Fitting an antibody to a helix and its loops on PhnH

How does an antibody grip a surface that is oily, charged and polar within a few residues? The site on alpha-D-ribose 1-methylphosphonate 5-triphosphate synthase subunit PhnH poses that problem. A helical stretch mixes alanine, leucine and phenylalanine with glutamate and arginine, while neighbouring loops offer backbone groups for hydrogen bonds. Every structure and outcome here is a computed prediction, and none comes from an experiment.

The target sequence: MERQTLAVAASGRTLLPGFEDPVGDAQATFRAALDALAHPGRICEILAGSGVPEGLSPAMAALLLTLVDVDTPLWLPESASAETLAFLRFHCACPIVPSPSLARFAAVPAGFAAPALSSCHQGDPAYPDQSTTLLIEVESLDAGPQAVLSGPGIQTRQTLAAAGLPEGFWREWRINHQRFPLGVDVFLTQGRRICGLPRSTRLEN

The starting antibody variable domains: VH: EVQLVQSGGDLVQPGGSLRLSCAVSGFPISSNNMTWVRQAPGRGLEWVSLILLRGKTRYADSVKGRFTISRDNSKNTLYLQMNSLRVEDTAVYYCARETYNKDIFSVLDYWGQGTLVTVSS VL: DIQMTQSPSALSASVGDRVTITCQASQDLKNLLNWYQQKPGKAPKLLIYDTSKLHTGVPSRFSGGGSGTDFTFTISSLQPEDIATYYCHQNLYIPDTFGQGTKVELK

Predicted structure:
Amino acid sequence: MERQTLAVAASGRTLLPGFEDPVGDAQATFRAALDALAHPGRICEILAGSGVPEGLSPAMAALLLTLVDVDTPLWLPESASAETLAFLRFHCACPIVPSPSLARFAAVPAGFAAPALSSCHQGDPAYPDQSTTLLIEVESLDAGPQAVLSGPGIQTRQTLAAAGLPEGFWREWRINHQRFPLGVDVFLTQGRRICGLPRSTRLEN
Amino acid sequence: EVQLVQSGGDLVQPGGSLRLSCAVSGFPISSNNMTWVRQAPGRGLEWVSLILLRGKTRYADSVKGRFTISRDNSKNTLYLQMNSLRVEDTAVYYCARETYNKDIFSVLDYWGQGTLVTVSS
Amino acid sequence: DIQMTQSPSALSASVGDRVTITCQASQDLKNLLNWYQQKPGKAPKLLIYDTSKLHTGVPSRFSGGGSGTDFTFTISSLQPEDIATYYCHQNLYIPDTFGQGTKVELK
């Protein structure tokens, strides 16, 4: 495997690297994220590679490296691993906030309890873009109970069969959708794959 | 051999400006995070500013809007531009490298020798 | 901001004595706590990183321990060259914060 060249040149040490091509990989990951939101419920693949700290999936790491920087408040569960926290400190230097209501992004790695959608920042009429975007690692994107989705970006119906969603997730989603144009957007991650759920997406079943 | 050689310290009046330099040899600053830390006389250490290898910056609240961290990769030199200086900015200023790899999480492993900035009438 | 409280603020000990300094953080730092030594007129020098790992070239009489919010730094047998001020440091959360320092002197 090729070493991350940005970190190696002077010291000979190996970093736990960010993207191999920082500009190109970030652009590709951002386009995949936009595509996932534009086509809710469809599974997209993140092709960009990076080092992956213990506790994150490759897709979640790529989204965080792309979406979170020095000006972006991030919430994580208190029990997030030291390796995850150090990785984010080094590559993103983002503010870590104590409550998802203060966060632009909230990330929930595998095995952690997700916050209620209502506990996140819902946005407000003057600043709707200030709402929290939630990243949730799931067990599977295609081997769970079937949800039927509709709304912008969906021609008629789209199915999503995620396993390992937080308890009561779809019940909370209905309430979140009713808050439109306020509310939160969600990315589901698993391995190298993502799925987007913008606040405008309706659960039909 | 890693060396961080600092310069630019001076006596300045309140409201004045000063630019500190940290000339680095032994590693490229473009591939590392770099930090400024200061120490007021007889006091402890206070983090001031950080520049990430990709160029984004963070500042302590006490200096935000007045200080600017920057670098010149072609000269392998880190800078701290200090404007609107106050008496409480009087300190020895250190530059340092933030080291990170899979065996060592985020530490300040190499430090410059320090340069004194005195702000007084 | 993360508050870092060292105890004691100063101590006197004889050559050969065991010296212990504590550091308490206002939030859980996992194992991401570092210790620096600063001799008068010099820059700080990294001794211990990630709670207990010795930096290259640091004598084995130095050690660290703890986790979460409570950390210790120990010199097993004080030497004259260990006279310095010692700082704990966290850089997990921005801004980085340091303990107020512990000055170690010969008795």

Numbering is sequential along each chain, rather than by an antibody convention. Antibody residues are marked heavy or light, and all others belong to the target. At the start, heavy E98 and light D96 form salt bridges with R89, heavy N33 and Y100 meet F90, and the second heavy-chain loop reaches D69, V70 and A93. Each variant is built from and compared with the incumbent, the best design so far.

What does L to Y at position 92 of the light chain do? It is predicted to be severely damaging. Leucine rests against L85, and so does tyrosine, so the contacts do not explain the drop. The larger, stiffer ring may simply fit poorly beside the helix.

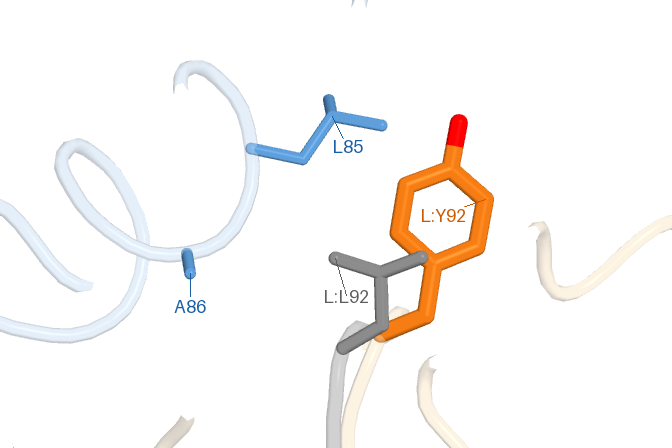
Light L to Y at position 92 beside L85 and A86, with the old side chain gray, the new one orange and the target's residues blue. The close-ups each come from a single predicted structure, whose polar contacts are dashed; the description keeps to bonds found in a majority of the models.

How does L to Y at position 50 of the heavy chain fare? It ranks far lower. Leucine only grazes R89 and A93, whereas tyrosine presses against R89 and hydrogen-bonds to it. That arginine already has acidic partners, and a bulky newcomer may crowd the arrangement.

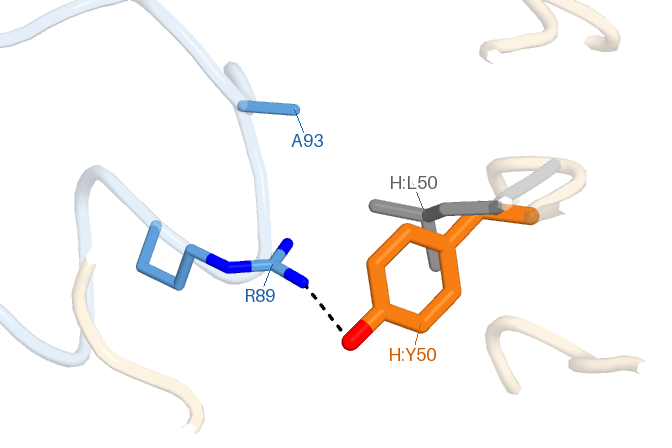
Heavy L to Y at position 50, shown with R89 and A93.

And L to A at position 92 of the light chain? The replacement is predicted to be tolerated, with no real gain, so the incumbent stays. Alanine gives up the contact with L85, while heavy F105 picks up A82. Leucine's contact appears dispensable in this setting.

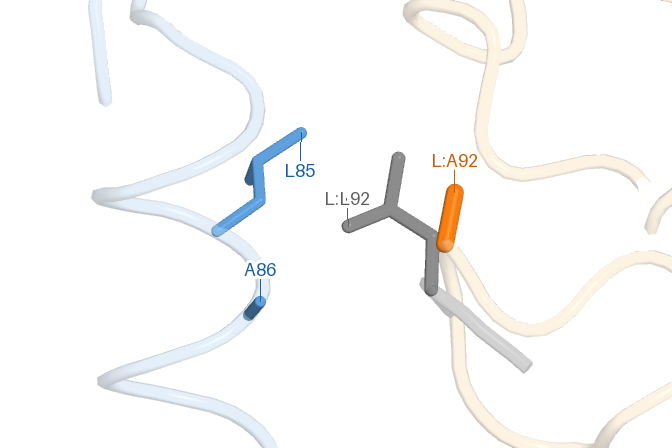
Light L to A at position 92, near L85 and A86.

What comes of S to L at position 106 of the heavy chain? It is predicted to boost binding, and the variant becomes the incumbent. Serine hardly reaches R89, but leucine lies against A86, R89 and F90. It probably fills spare room along the helix, where a methyl group, an arginine's hydrocarbon stem and an aromatic ring all suit a nonpolar neighbour.

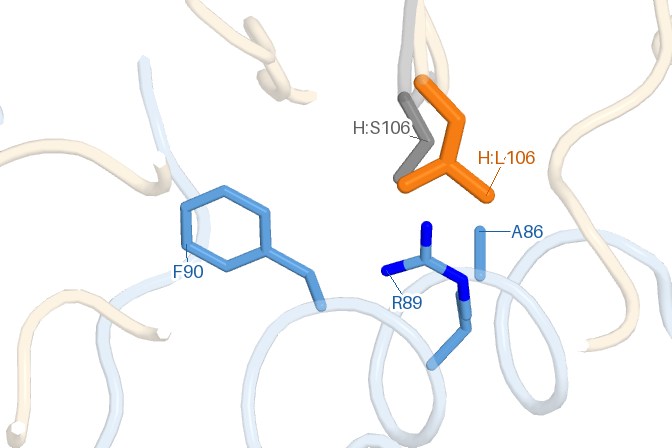
Heavy S to L at position 106, with A86, R89 and F90.

What about N to I at position 33 of the heavy chain? The modelled interaction gets much weaker. Asparagine both touches F90 and hydrogen-bonds to its backbone, and isoleucine can only touch it. The antibody settles differently, with heavy Y100 losing A86 and light N91 gaining side contact with R89. The hydrogen bond may help hold the loops in register.

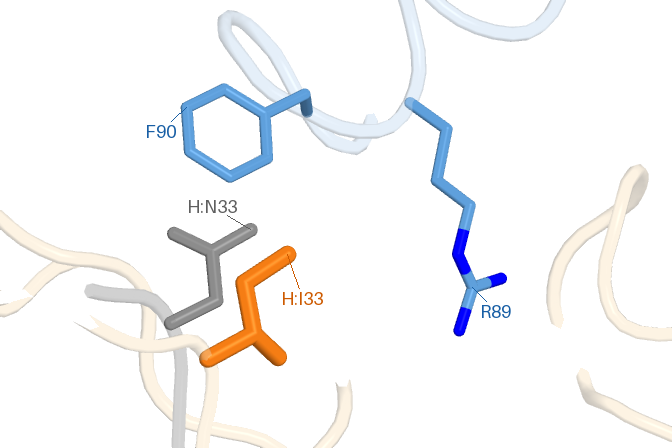
Heavy N to I at position 33, next to R89 and F90.

What happens with heavy R to K at position 54 and F to L at position 105, plus light L to E at position 32 and Y to R at position 49? The variant ranks lower. Heavy K54 brushes L65 and H91 instead of P22, and heavy L105 loses E83 and scarcely meets A86. Light E32 drops A82, and light position 49 stays clear of the target. Light Y93 gains L85 as light K30 loses it. Thinner coverage of the helix is a plausible cause, but no single replacement can be blamed.

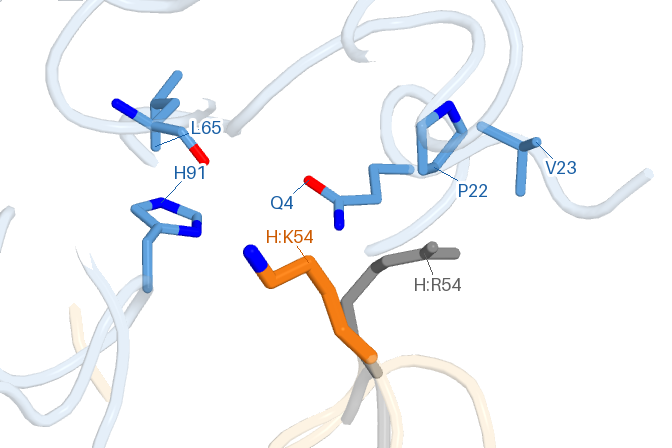
Heavy R to K at position 54, with P22, L65 and H91 among the residues drawn.

How does the model treat L to F at position 52 of the heavy chain? It finds the variant far less likely to bind. Leucine sits against C92 and A93. Phenylalanine keeps A93 but trades C92 for F90, and light I94 loses its own contact with A93. The ring may be too broad for a spot that the chains share.

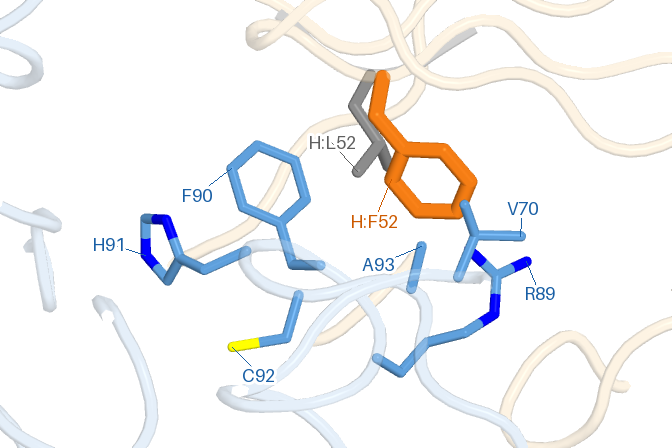
Heavy L to F at position 52, near F90, C92 and A93.

Where does L to S at position 92 of the light chain land? It is predicted to diminish binding. In this incumbent, leucine covers L85 and A86, while serine merely skims R89. Since alanine was tolerated earlier, a hydroxyl in nonpolar surroundings may be the trouble, although heavy position 106 has also changed in between.

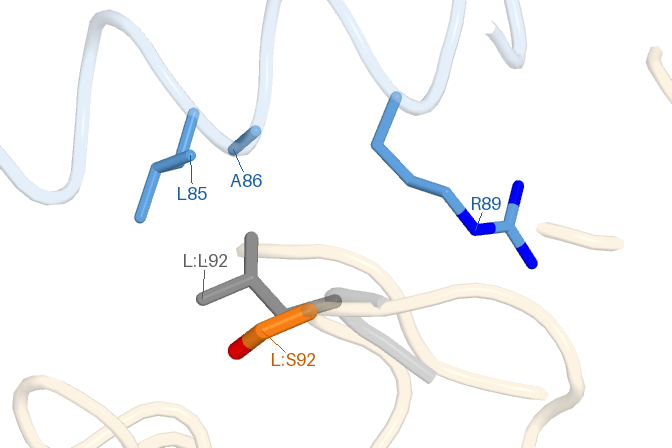
Light L to S at position 92, with L85, A86 and R89.

What follows from heavy R to L at position 54, K to R at position 56 and E to P at position 98, together with light Y to F at position 93? The variant ranks far lower. The model cannot place it reliably, so its contacts are unknown. The old residues grazed P22, paired with D69 and R89, and touched V70 and I96. Proline cannot form glutamate's salt bridge and may distort the loop, making it a suspect, though an unproven one.

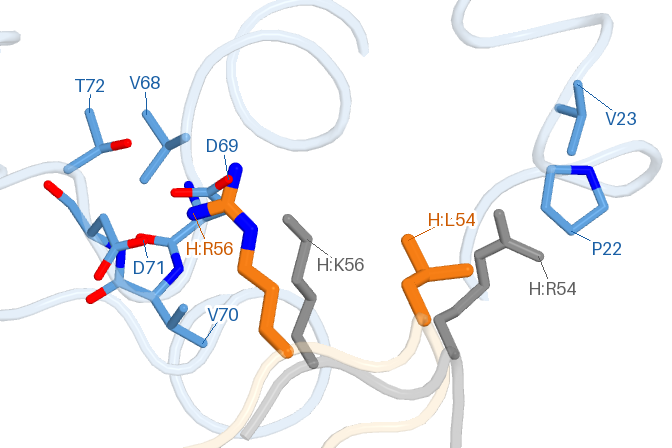
Heavy K to R at position 56 and R to L at position 54, laid onto the earlier design's pose near P22, D69 and V70.

And heavy N to D at position 33, R to L at position 54 and F to H at position 105, with light N to S at position 91? The set is predicted to be highly damaging. Heavy D33 touches F90 without the backbone hydrogen bond, heavy L54 meets P22, and heavy H105 keeps A86 but not E83. Light S91 retains the bond to R89, which uses its main chain. The antibody again moves on the target, echoing the isoleucine at heavy position 33, though the other replacements may contribute.

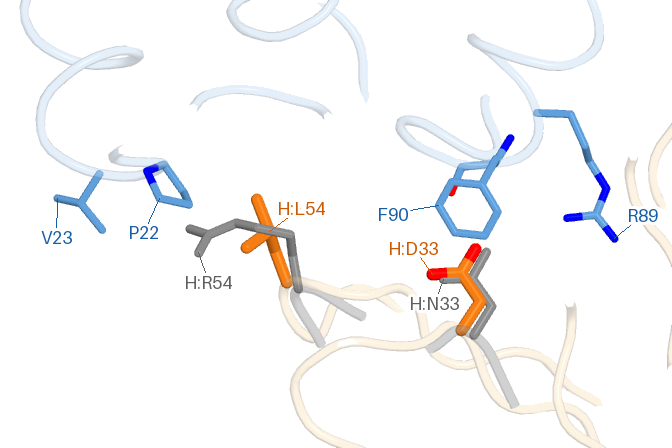
Heavy R to L at position 54 and N to D at position 33, with P22, R89 and F90.

What is the effect of R to F at position 58 of the heavy chain? Predicted binding falls sharply. Arginine lies along V70 and P95 and hydrogen-bonds to the A93 backbone. Phenylalanine touches V70 and A93 but cannot make that bond. Heavy L52 also loses C92, heavy K56 its salt bridge with D69, and light K30 its contact with A82, suggesting that the arginine steadies more than its own corner.

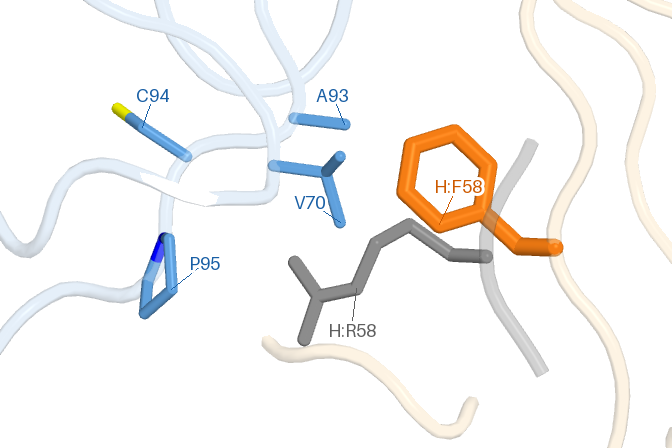
Heavy R to F at position 58, beside V70, A93 and P95.

What does N to S at position 101 of the heavy chain bring? The ranking is essentially unchanged, and the incumbent remains. Asparagine leans on R13, whereas serine lightly brushes T14, L15 and L16. This edge of the site seems to accept either small polar residue.

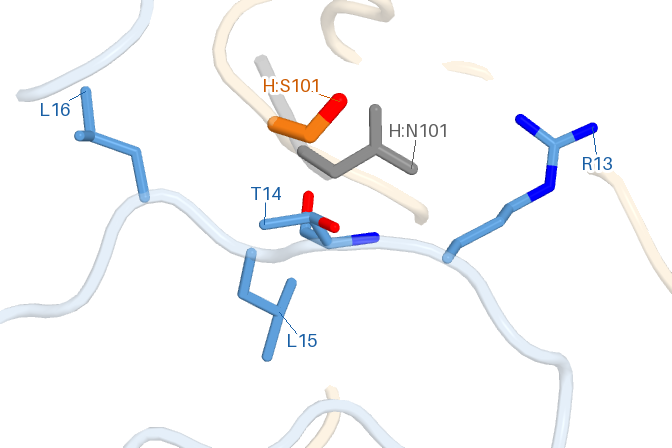
Heavy N to S at position 101, along the loop from R13 to L16.

How about heavy R to K at position 54, N to Y at position 101 and L to W at position 106, with light L to K at position 92? By the model, this variant is much less likely to bind. No trustworthy placement emerges to compare with the old contacts at P22, R13 and the helix. Tryptophan could overfill leucine's space, and lysine brings charge near L85 and R89, but these remain guesses.

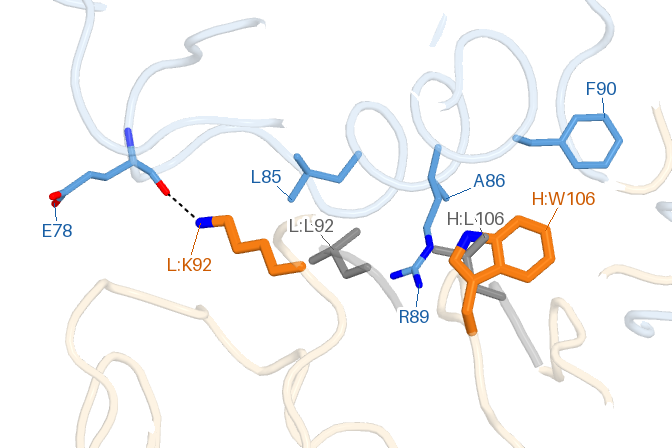
Heavy L to W at position 106 and light L to K at position 92, around L85, A86, R89 and F90.

What results from heavy R to K at position 54 and L to A at position 106, alongside light K to P at position 30 and Y to I at position 49? The modelled interaction weakens greatly. Heavy K54 gains a hydrogen bond to the H91 backbone, and light I49 just reaches R13. However, heavy A106 loses leucine's hold on the helix, and light P30 keeps only A82, giving up L85 and hydrogen bonds to the E78 and A80 backbone. Either loss could matter.

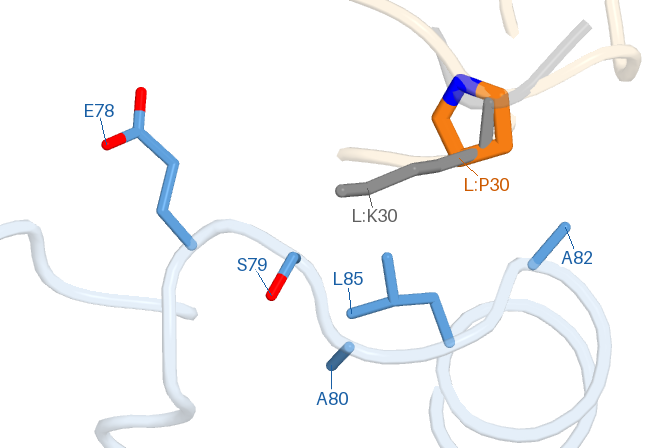
Light K to P at position 30, with E78, A80, A82 and L85.

What of heavy P to T at position 28 and F to L at position 105, combined with light N to Y at position 31 and N to F at position 91? The combination is predicted to be advantageous and becomes the incumbent. Light Y31 lies against A82 and hydrogen-bonds to E83, where asparagine made no lasting contact. Heavy L105 covers A82 and A86 in place of E83 and A86, light F91 keeps the main-chain bond to R89, and heavy position 28 stays off the target. Heavy N101 gains L15, while heavy L106 loses A86. Tyrosine's ring and hydroxyl suit an alanine beside a glutamate, but the credit belongs to the group, especially as heavy L105 also appeared in a lower-ranked variant.

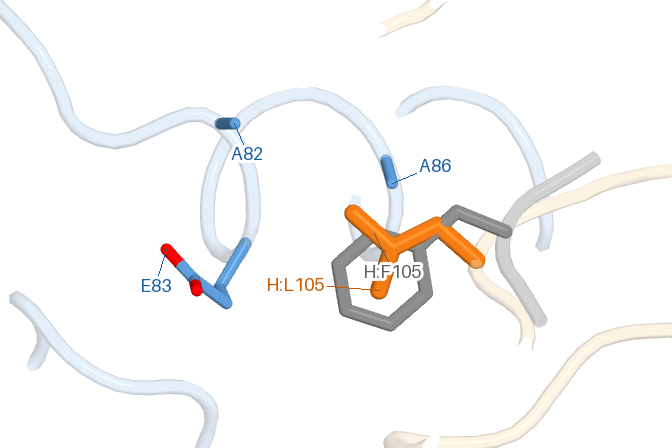
Heavy F to L at position 105, with A82, E83 and A86.

What happens with heavy L to Q at position 52, R to K at position 58 and E to N at position 98, plus light F to Y at position 91? The variant ranks far below the incumbent. Heavy Q52 keeps A93 and exchanges C92 for a hydrogen bond to the H91 backbone. Heavy K58 loses the bond to A93 and only skims V70, and heavy N98 forfeits the salt bridge with R89. Light Y91 keeps its main-chain bond, but the antibody repositions and light Y31 loses its bond to E83. The lost polar anchors probably outweigh the gain, though their effects cannot be separated.

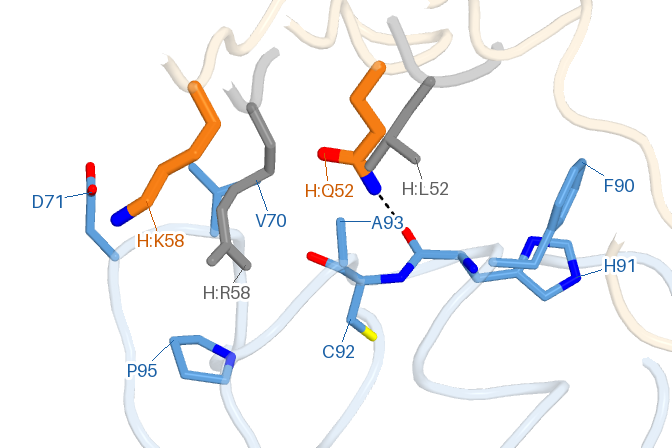
Heavy L to Q at position 52 and R to K at position 58, near V70, H91, C92 and A93.

The best design overall carries heavy T28, L105 and L106 with light Y31 and F91. It ranks higher than the start, and the model is confident of its interface.

Its sequences: VH: EVQLVQSGGDLVQPGGSLRLSCAVSGFTISSNNMTWVRQAPGRGLEWVSLILLRGKTRYADSVKGRFTISRDNSKNTLYLQMNSLRVEDTAVYYCARETYNKDILLVLDYWGQGTLVTVSS VL: DIQMTQSPSALSASVGDRVTITCQASQDLKYLLNWYQQKPGKAPKLLIYDTSKLHTGVPSRFSGGGSGTDFTFTISSLQPEDIATYYCHQFLYIPDTFGQGTKVELK

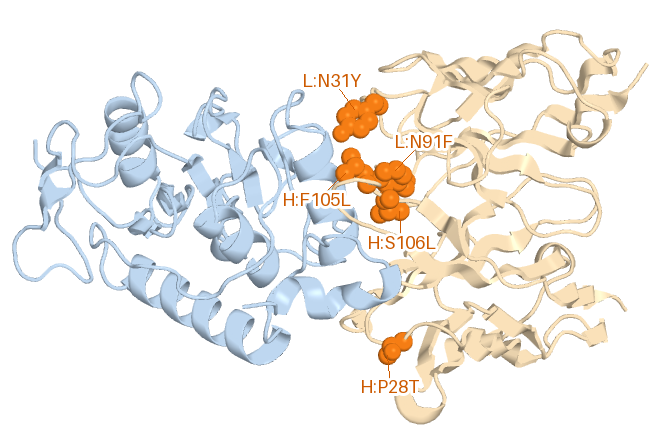
The whole final complex, with the target pale blue, the antibody pale orange and side chains that differ from the start as orange spheres.

For this target, the predictions favor nonpolar cover on the helix, framed by well-placed polar anchors. The clearest single gain is leucine at heavy position 106, against R89 and F90. Single replacements also support keeping heavy N33 and R58, which hydrogen-bond to the backbone of F90 and A93. Heavy E98 and light D96 supply acids for R89, heavy K56 a base for D69, heavy Y100 a ring beside F87 and F90, and light K30 a donor for the E78 backbone, although none of these is tested alone. Light Y31 and heavy L105 are favored around A82 and E83 as part of their group.

Heavy position 101 accepts asparagine or serine, and light position 92 does best with leucine or alanine. The predictions argue against aromatic rings in place of the leucines at heavy positions 50 and 52 and light position 92, and against trading a hydrogen bond to the target's backbone for nonpolar contact alone.